The target is the bacterial transcriptional regulator MraZ, with the sequence: MLIGEYQHTLDPKGRVNFPARLRESLGSTFIITKGLDNCLYVYSMEEWKVLEDKIRALPMSKSRNLQRFFFAGAAEAEPDKQGRVLIPAHLREYAGLTKDVTVIGASVRAEIWDSERYQSSCEELTSDSIAESMDELGF

The starting design is a 72-residue minibinder with the sequence: PSPTVRKMVFIAELLFMLARKGDIDGAERLARRFARYVRTAPMTDQDRANGREIARHIFANIRYHARLLAAQ

Predicted complex (target, then binder):
């Protein structure tokens, strides 16, 4: 289960300390790729296969574009002994990662965000709108 | 993850965002509703254990952002 919000910083080499609880669920090797909102998606090898299978099940015109988006820039990651993960430069550029990084668990994947972009993505959210969502989901 | 756990993680993400933008009181009220759901709703023992862990993350996140606001 991938859950939580974690605040970290990018070091000068492009490494970020990756939360132990997320690493436990992701395994010793996992995939980092581009996300849809100028963030990064992180998948265990098992969930990466599921994503690949879902994309291949789409009509060829849609599948080709998604393959280019998700697969071409994807990178395998292995945390070092200190739990740090190198984020390749092209992925850092895509996500705008400079210093402050927010890592979240999103059930079947994790996401890596520039912290300012993540804050901006939350601006429309209110306690009333969340209460409505909770009502609809039976909370 | 089960459908129940996915639902709980989705709500947790929203509460993380709410606390981050500074609505600590709203996040606390809704976190207490979340915790009640975990305690009382029908679910498997594994889902309830996962829900308790999610709730711990929610409250820890709220405390973190409350401290950041107090330091301004």
């Amino acid at each position: 289960m991938l859950i939580g919000e974690y605040q970290h910083t990018l070091d000068p080499k492009g490494r970020v300390n990756f939360p132990a609880r997320l690493r436990e669920s992701l395994g010793s090797t996992f995939i980092i790729t581009k996300g849809l909102d100028n963030c990064l998606y992180v998948y265990s090898m098992e969930e990466w296969k599921v994503l690949e299978d879902k994309i291949r099940a789409l009509p060829m015109s849609k599948s080709r574009n998604l393959q280019r988006f998700f697969f071409a820039g994807a990178a395998e990651a292995e945390p070092d002994k200190q739990g740090r993960v190198l984020i390749p430069a092209h992925l850092r550029e895509y996500a705008g990662l400079t210093k402050d990084v927010t890592v979240i668990g999103a059930s079947v994947r994790a996401e890596i965000w520039d912290s300012e972009r993540y804050q901006s993505s939350c601006e429309e959210l209110t306690s009333d709108s969340i209460a409505e969502s909770m009502d609809e989901l039976g909370f | 993850p089960s459908p129940t756990v996915r639902k709980m993680v989705f709500i947790a993400e929203l509460l993380f965002m709410l606390a981050r933008k500074g609505d600590i009181d709203g996040a606390e009220r809704l976190a207490r509703r979340f915790a009640r759901y975990v305690r009382t709703a029908p679910m498997t023992d594994q889902d309830r254990a996962n829900g308790r862990e999610i709730a711990r993350h929610i409250f820890a996140n709220i405390r973190y952002h409350a401290r950041l606001l107090a330091a301004q």

The site combines the target's N-terminal residues, its Ala106–Val108 segment and its C-terminal region from Tyr118 to Phe139. Binder helix 1 spans all three, helix 2 covers the C-terminal end, and helix 3 lies along the N-terminal residues. All structures and binding effects here are computed, and none has been tested experimentally. Each variant is built on and compared with the best design so far, called the reference.

K21D replaces a helix 1 lysine that hydrogen-bonds to the backbone of target Glu123 and Leu125. Predicted binding weakens. Asp21 only grazes target Cys122, probably because a short acid can neither reach nor donate to those backbone carbonyls.

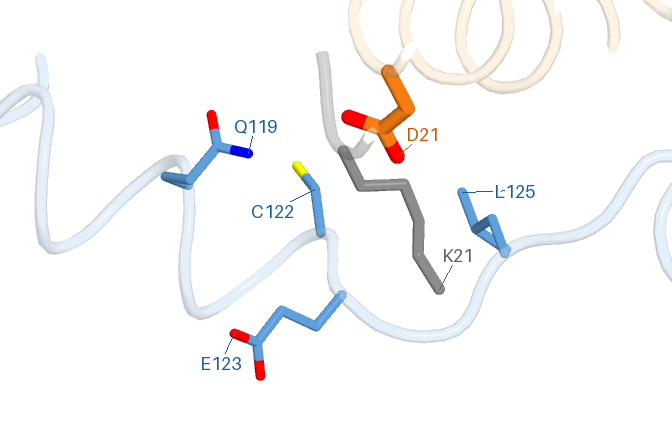
K21D beside target Gln119, Cys122, Glu123 and Leu125, with the old side chain gray, the new one orange and target residues blue. Dashes in these pictures mark polar contacts in a single prediction; the text goes by what most predictions agree on, which may be fewer bonds.

E53M removes a helix 3 salt bridge to target Arg21. The variant is predicted to bind about as well as the reference and is not kept. Met53 brushes target Met1 and Arg21, suggesting that the salt bridge contributes little.

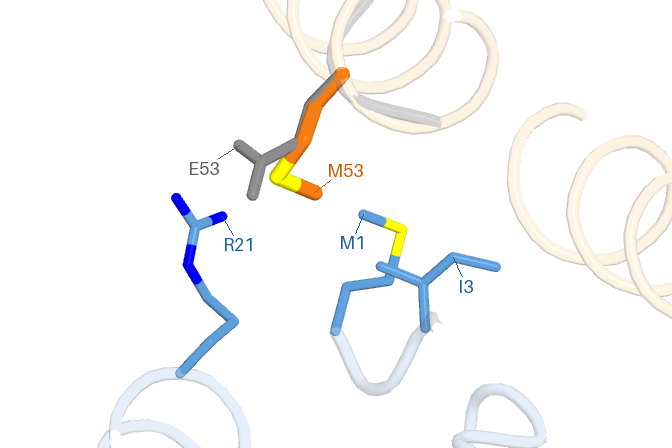
E53M with target Met1, Ile3 and Arg21.

A12Y and M17Y together alter helix 1, where Ala12 lightly contacts target Ile3 and Met17 lies against target Tyr118, Cys122 and Leu125. The computed outcome is a decline in binding. The complex cannot be modeled reliably, so the new contacts are unknown. Crowding is plausible, but neither tyrosine can be singled out.

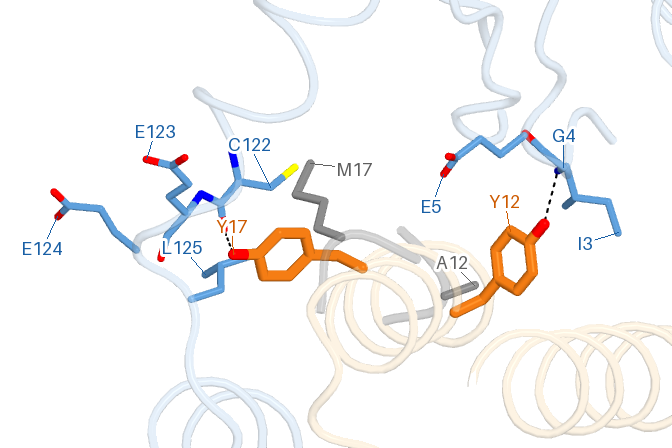
A12Y and M17Y with target Ile3–Glu5 and Cys122–Leu125.

R6Q changes a helix 1 arginine that skims target Ser107 and Val108. The variant is predicted to bind far more tightly and becomes the reference. Gln6 rests against Val108, while binder Pro1 gains target Ser107, Lys21 gains Cys122 and Asn61 hydrogen-bonds to Glu5, although Met17 loses Tyr118. A shorter, neutral side chain may let the start of the helix seat more closely.

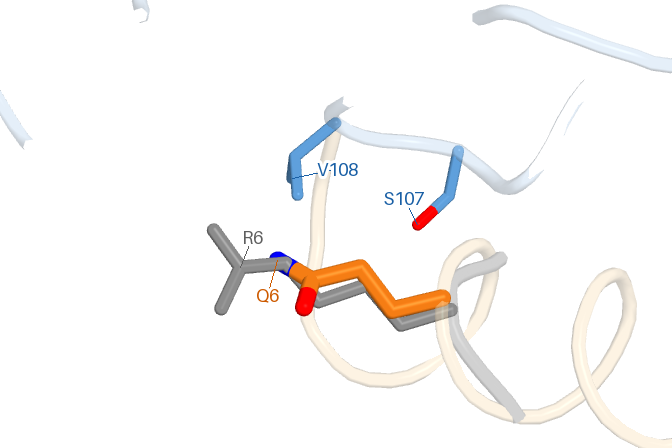
R6Q with target Ser107 and Val108.

V9I enlarges a helix 1 valine nestled among target Met1, Ile3, Ala106 and Ser107. It is expected to make the binder much less potent. Ile9 keeps the same partners, but binder Pro1 loses Ser107 and Lys21 loses Cys122, while other contacts form. The extra carbon may shift the helix.

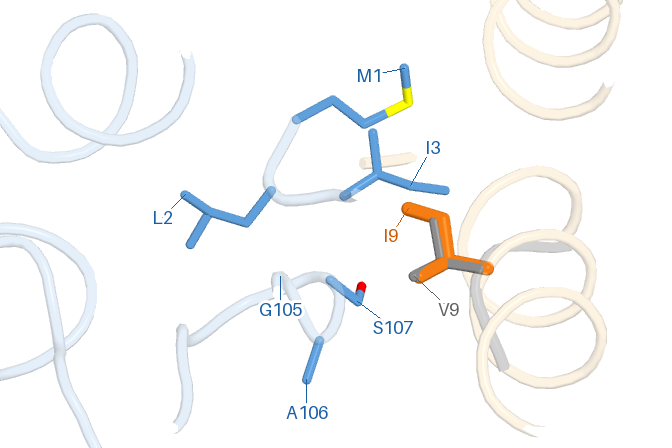
V9I with target Met1–Ile3 and Gly105–Ser107.

E28R changes a helix 2 residue with no persistent target contact, and the accompanying N50D changes a helix 3 residue touching target Met1. Predicted binding improves, and both mutations are carried forward. Arg28 stays off the interface, Asp50 still touches Met1, and binder Gln6 gains target Ser107. These contacts do not clearly explain the improvement, and neither mutation can be credited alone.

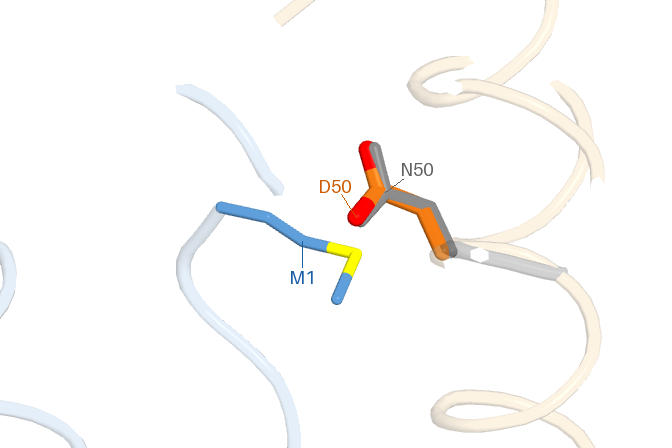
N50D with target Met1.

V9I is tested on this updated reference, where Val9 has the same partners as before. The variant binds far worse in the prediction. Ile9 loses target Ala106, binder Pro1 and Gln6 lose Ser107, and Val5 loses Met1, again suggesting too little room.

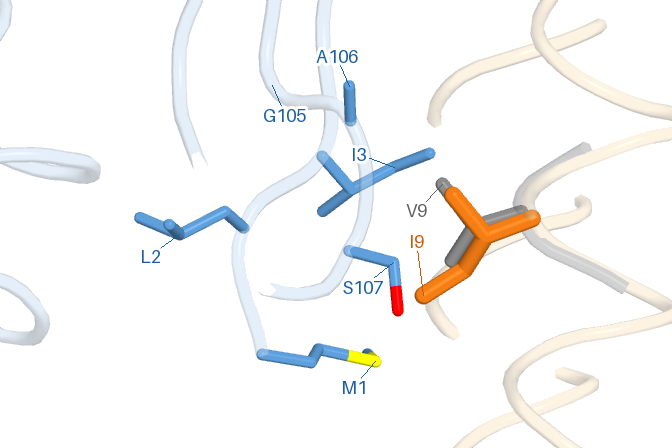
V9I on the updated reference, with target Met1–Ile3 and Gly105–Ser107.

M8I replaces a helix 1 methionine that contacts target Phe139. The modeled result is a large decline in binding. Ile8 hardly reaches the ring, and binder Pro1 and Val5 lose their target contacts. The branched side chain probably lacks the reach and flexibility of methionine.

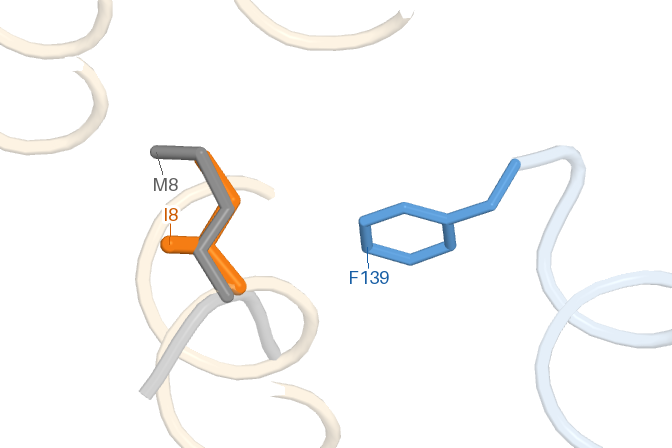
M8I with target Phe139, the old binder overlaid on the new pose.

R20T replaces a helix 1 arginine that forms a salt bridge with target Glu5, hydrogen-bonds to Gln7, Thr102 and Gln119, and lies against Tyr118. The variant is predicted to bind much less tightly. Thr20 hydrogen-bonds to Glu5 and touches Tyr118 and Cys122, but appears too short to sustain the wider polar network.

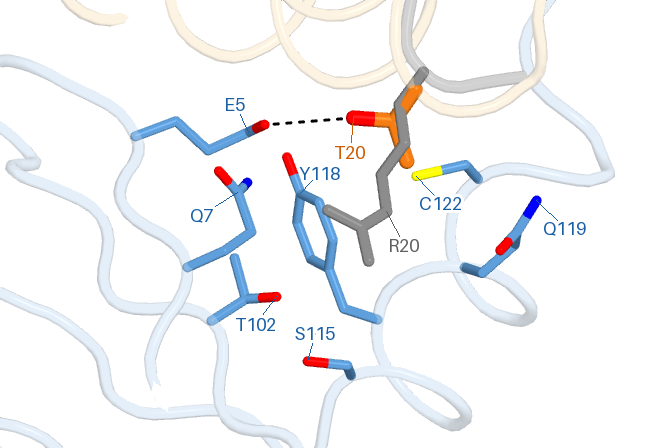
R20T with target Glu5, Gln7, Thr102, Tyr118, Gln119 and Cys122.

V9M puts a long, flexible side chain where valine meets target Met1, Ile3, Ala106 and Ser107. Expected potency falls sharply. Met9 loses Ala106, and binder Pro1, Val5 and Gln6 lose the same contacts as with the latest isoleucine variant. Flexibility apparently does not compensate for added bulk.

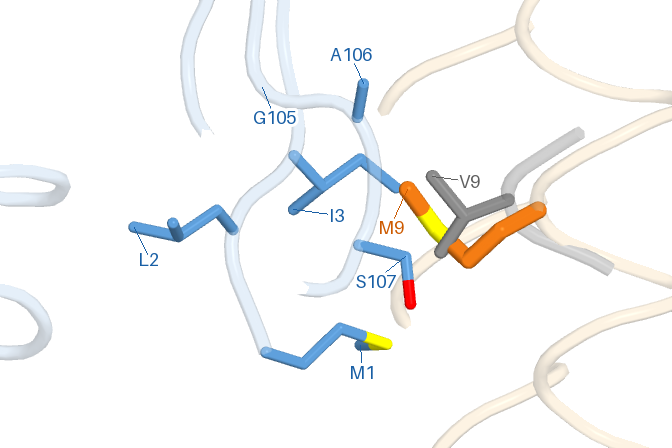
V9M with target Met1–Ile3 and Gly105–Ser107.

V9L places leucine among those same target residues. Predicted binding is greatly weakened. The losses seen with methionine recur, and binder Glu13 comes close to the like-charged target Glu111. Moving the branch point outward does not seem to relieve the crowding.

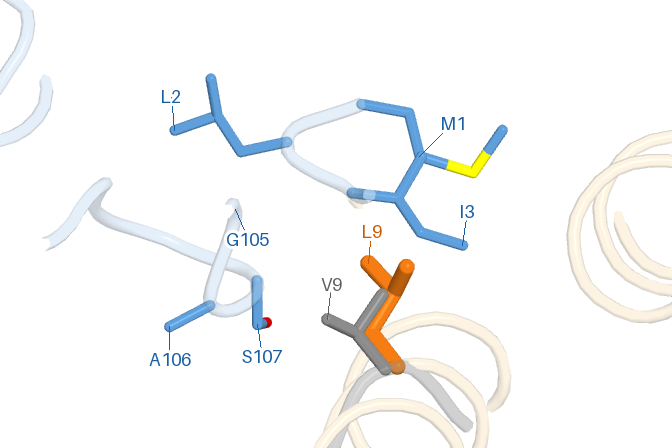
V9L with target Met1–Ile3 and Gly105–Ser107.

R20K keeps the positive charge at the position that links target Glu5, Gln7, Thr102 and Gln119. The variant is computed to bind far worse than the reference. Lys20 retains only the Glu5 salt bridge. Together with the threonine result, this suggests that the site needs arginine's reach and multiple hydrogen-bond donors as well as its charge.

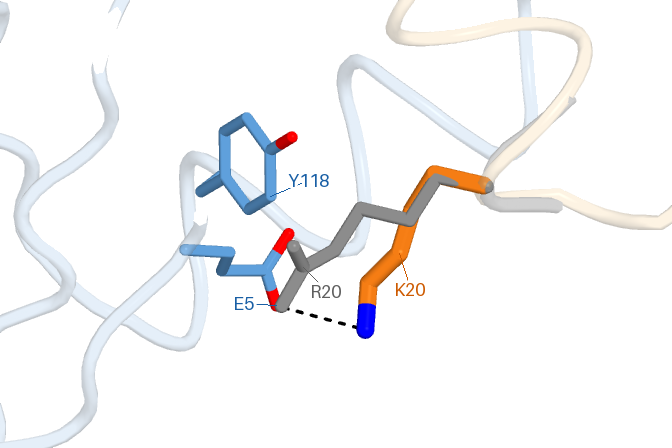
R20K with target Glu5 and Tyr118, the old binder overlaid on the new pose.

V9G removes the side chain that contacts target Met1, Ile3, Ala106 and Ser107. Predicted binding is essentially unchanged, and the reference stays. Gly9 makes only faint contact with Ala106 and Ser107, and a few other contacts lapse, while binder Glu13 meets target Ile104 and approaches Glu111. The position appears to tolerate empty space much better than extra volume.

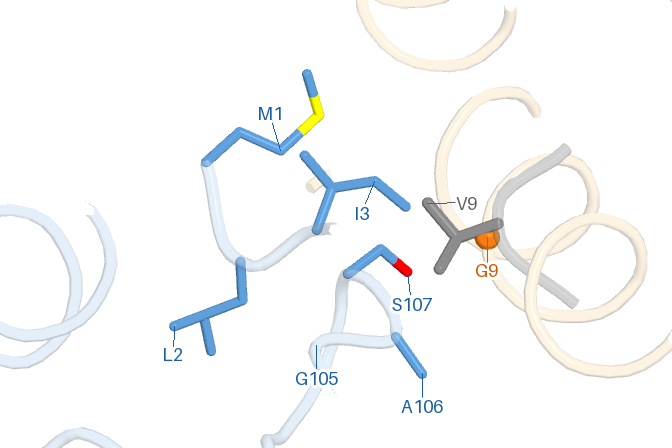
V9G with target Met1–Ile3 and Gly105–Ser107.

L14F and L18F jointly alter helix 1, where Leu14 contacts target Leu125 and Ile130, and Leu18 contacts Thr126, Ser127 and Ile130. The pair is predicted to bind much less tightly. Both rings keep those partners, but binder Arg20 loses its hydrogen bond to target Gln7 and Asn61 loses its bond to Glu5. The added bulk may displace the binder, though the two mutations' effects cannot be separated.

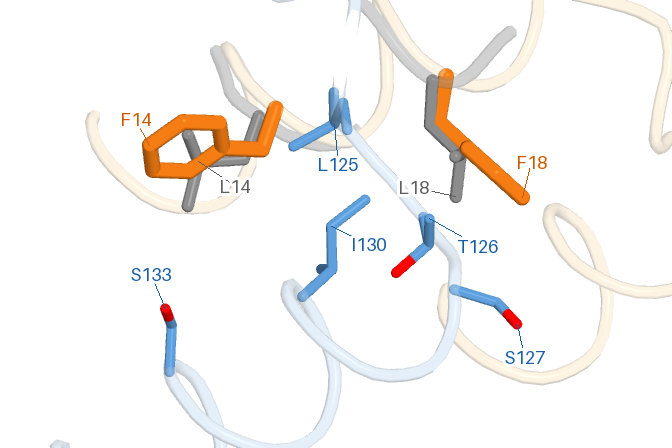
L14F and L18F with target Leu125, Thr126, Ser127 and Ile130.

P1Y replaces the binder's N-terminal proline, which sits against target Ser107 and Val108. Expected potency drops steeply. Tyr1 keeps only Val108, while binder Val5 and Val9 lose target Met1 and Gln6 loses Ser107. The compact proline ring probably fits this edge of the site better.

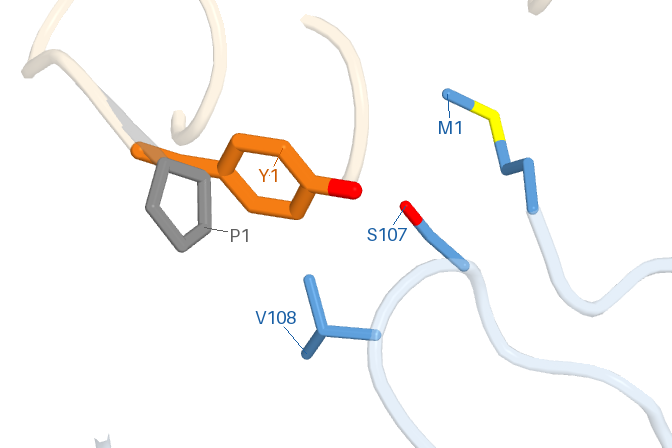
P1Y with target Met1, Ser107 and Val108, the old binder overlaid on the new pose.

E13V changes a helix 1 glutamate that lies against target Ala106. Modeled binding improves, and the variant becomes the reference. Val13 keeps that contact, and nothing changes elsewhere in the contact pattern. A small nonpolar group likely suits alanine better, and it removes an acid that approached target Glu111 in some earlier variants.

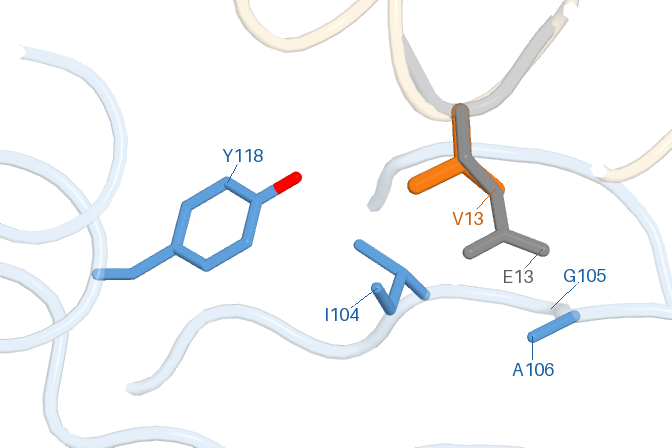
E13V with target Ile104, Gly105, Ala106 and Tyr118.

E53F replaces the glutamate that now touches target Met1 as well as pairing with Arg21. Predicted binding is about equal, so the mutation is not kept. Phe53 contacts target Met1 and Ile3, but binder Ile54 loses Ile3, His57 loses Gly4 and Tyr64 loses Gln7. As with methionine, the salt bridge appears dispensable.

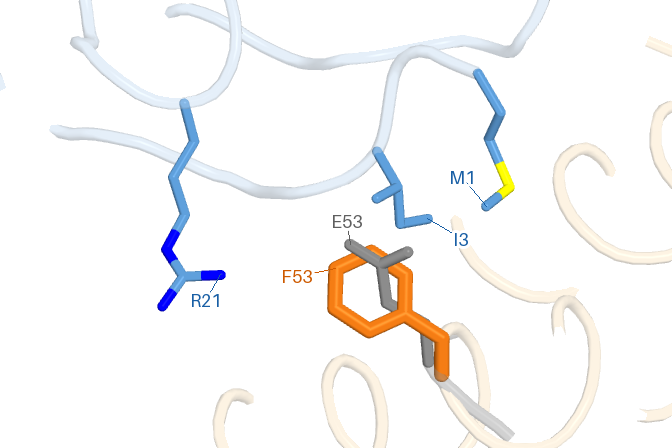
E53F with target Met1, Ile3 and Arg21.

The best design carries R6Q, E13V, E28R and N50D. Its interface is modeled with confidence, and it is predicted to bind far better than the starting design. Its sequence is: PSPTVQKMVFIAVLLFMLARKGDIDGARRLARRFARYVRTAPMTDQDRADGREIARHIFANIRYHARLLAAQ

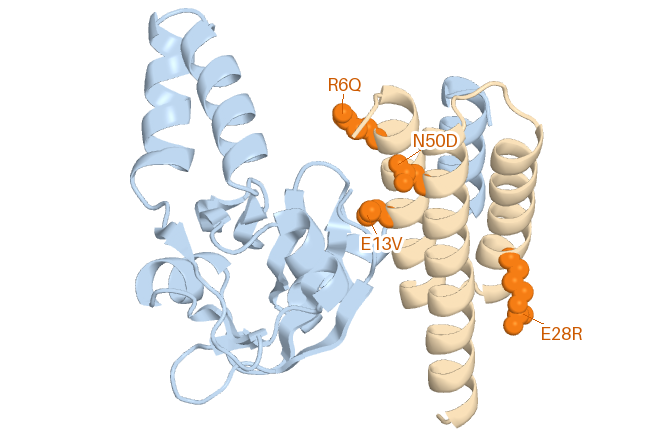
The final complex, with the target pale blue, the binder pale orange and the side chains that differ from the start as orange spheres.

The predictions favor a closely fitted helix 1 with polar anchors at its C-terminal end: binder Arg20 for the network around target Glu5 and Gln119, and Lys21 for the backbone of Glu123 and Leu125. Toward its other end, they favor Pro1 and neutral Gln6 against target Ser107 and Val108, flexible Met8 against Phe139, nothing larger than valine at position 9, and valine over glutamate at position 13 against Ala106. Binder Leu14, Met17 and Leu18 cover the target's Cys122–Ile130 region. Helix 2 contacts with target Met134–Phe139 and helix 3 hydrogen bonds to Glu5 complete the interface but are not probed directly. Arg28 and Asp50 are favored as a pair, and position 53 accepts glutamate, methionine or phenylalanine. The predictions argue against shortening the polar anchors, isoleucine at position 8, extra bulk at positions 1 and 9, and paired aromatics at positions 12 and 17 or 14 and 18.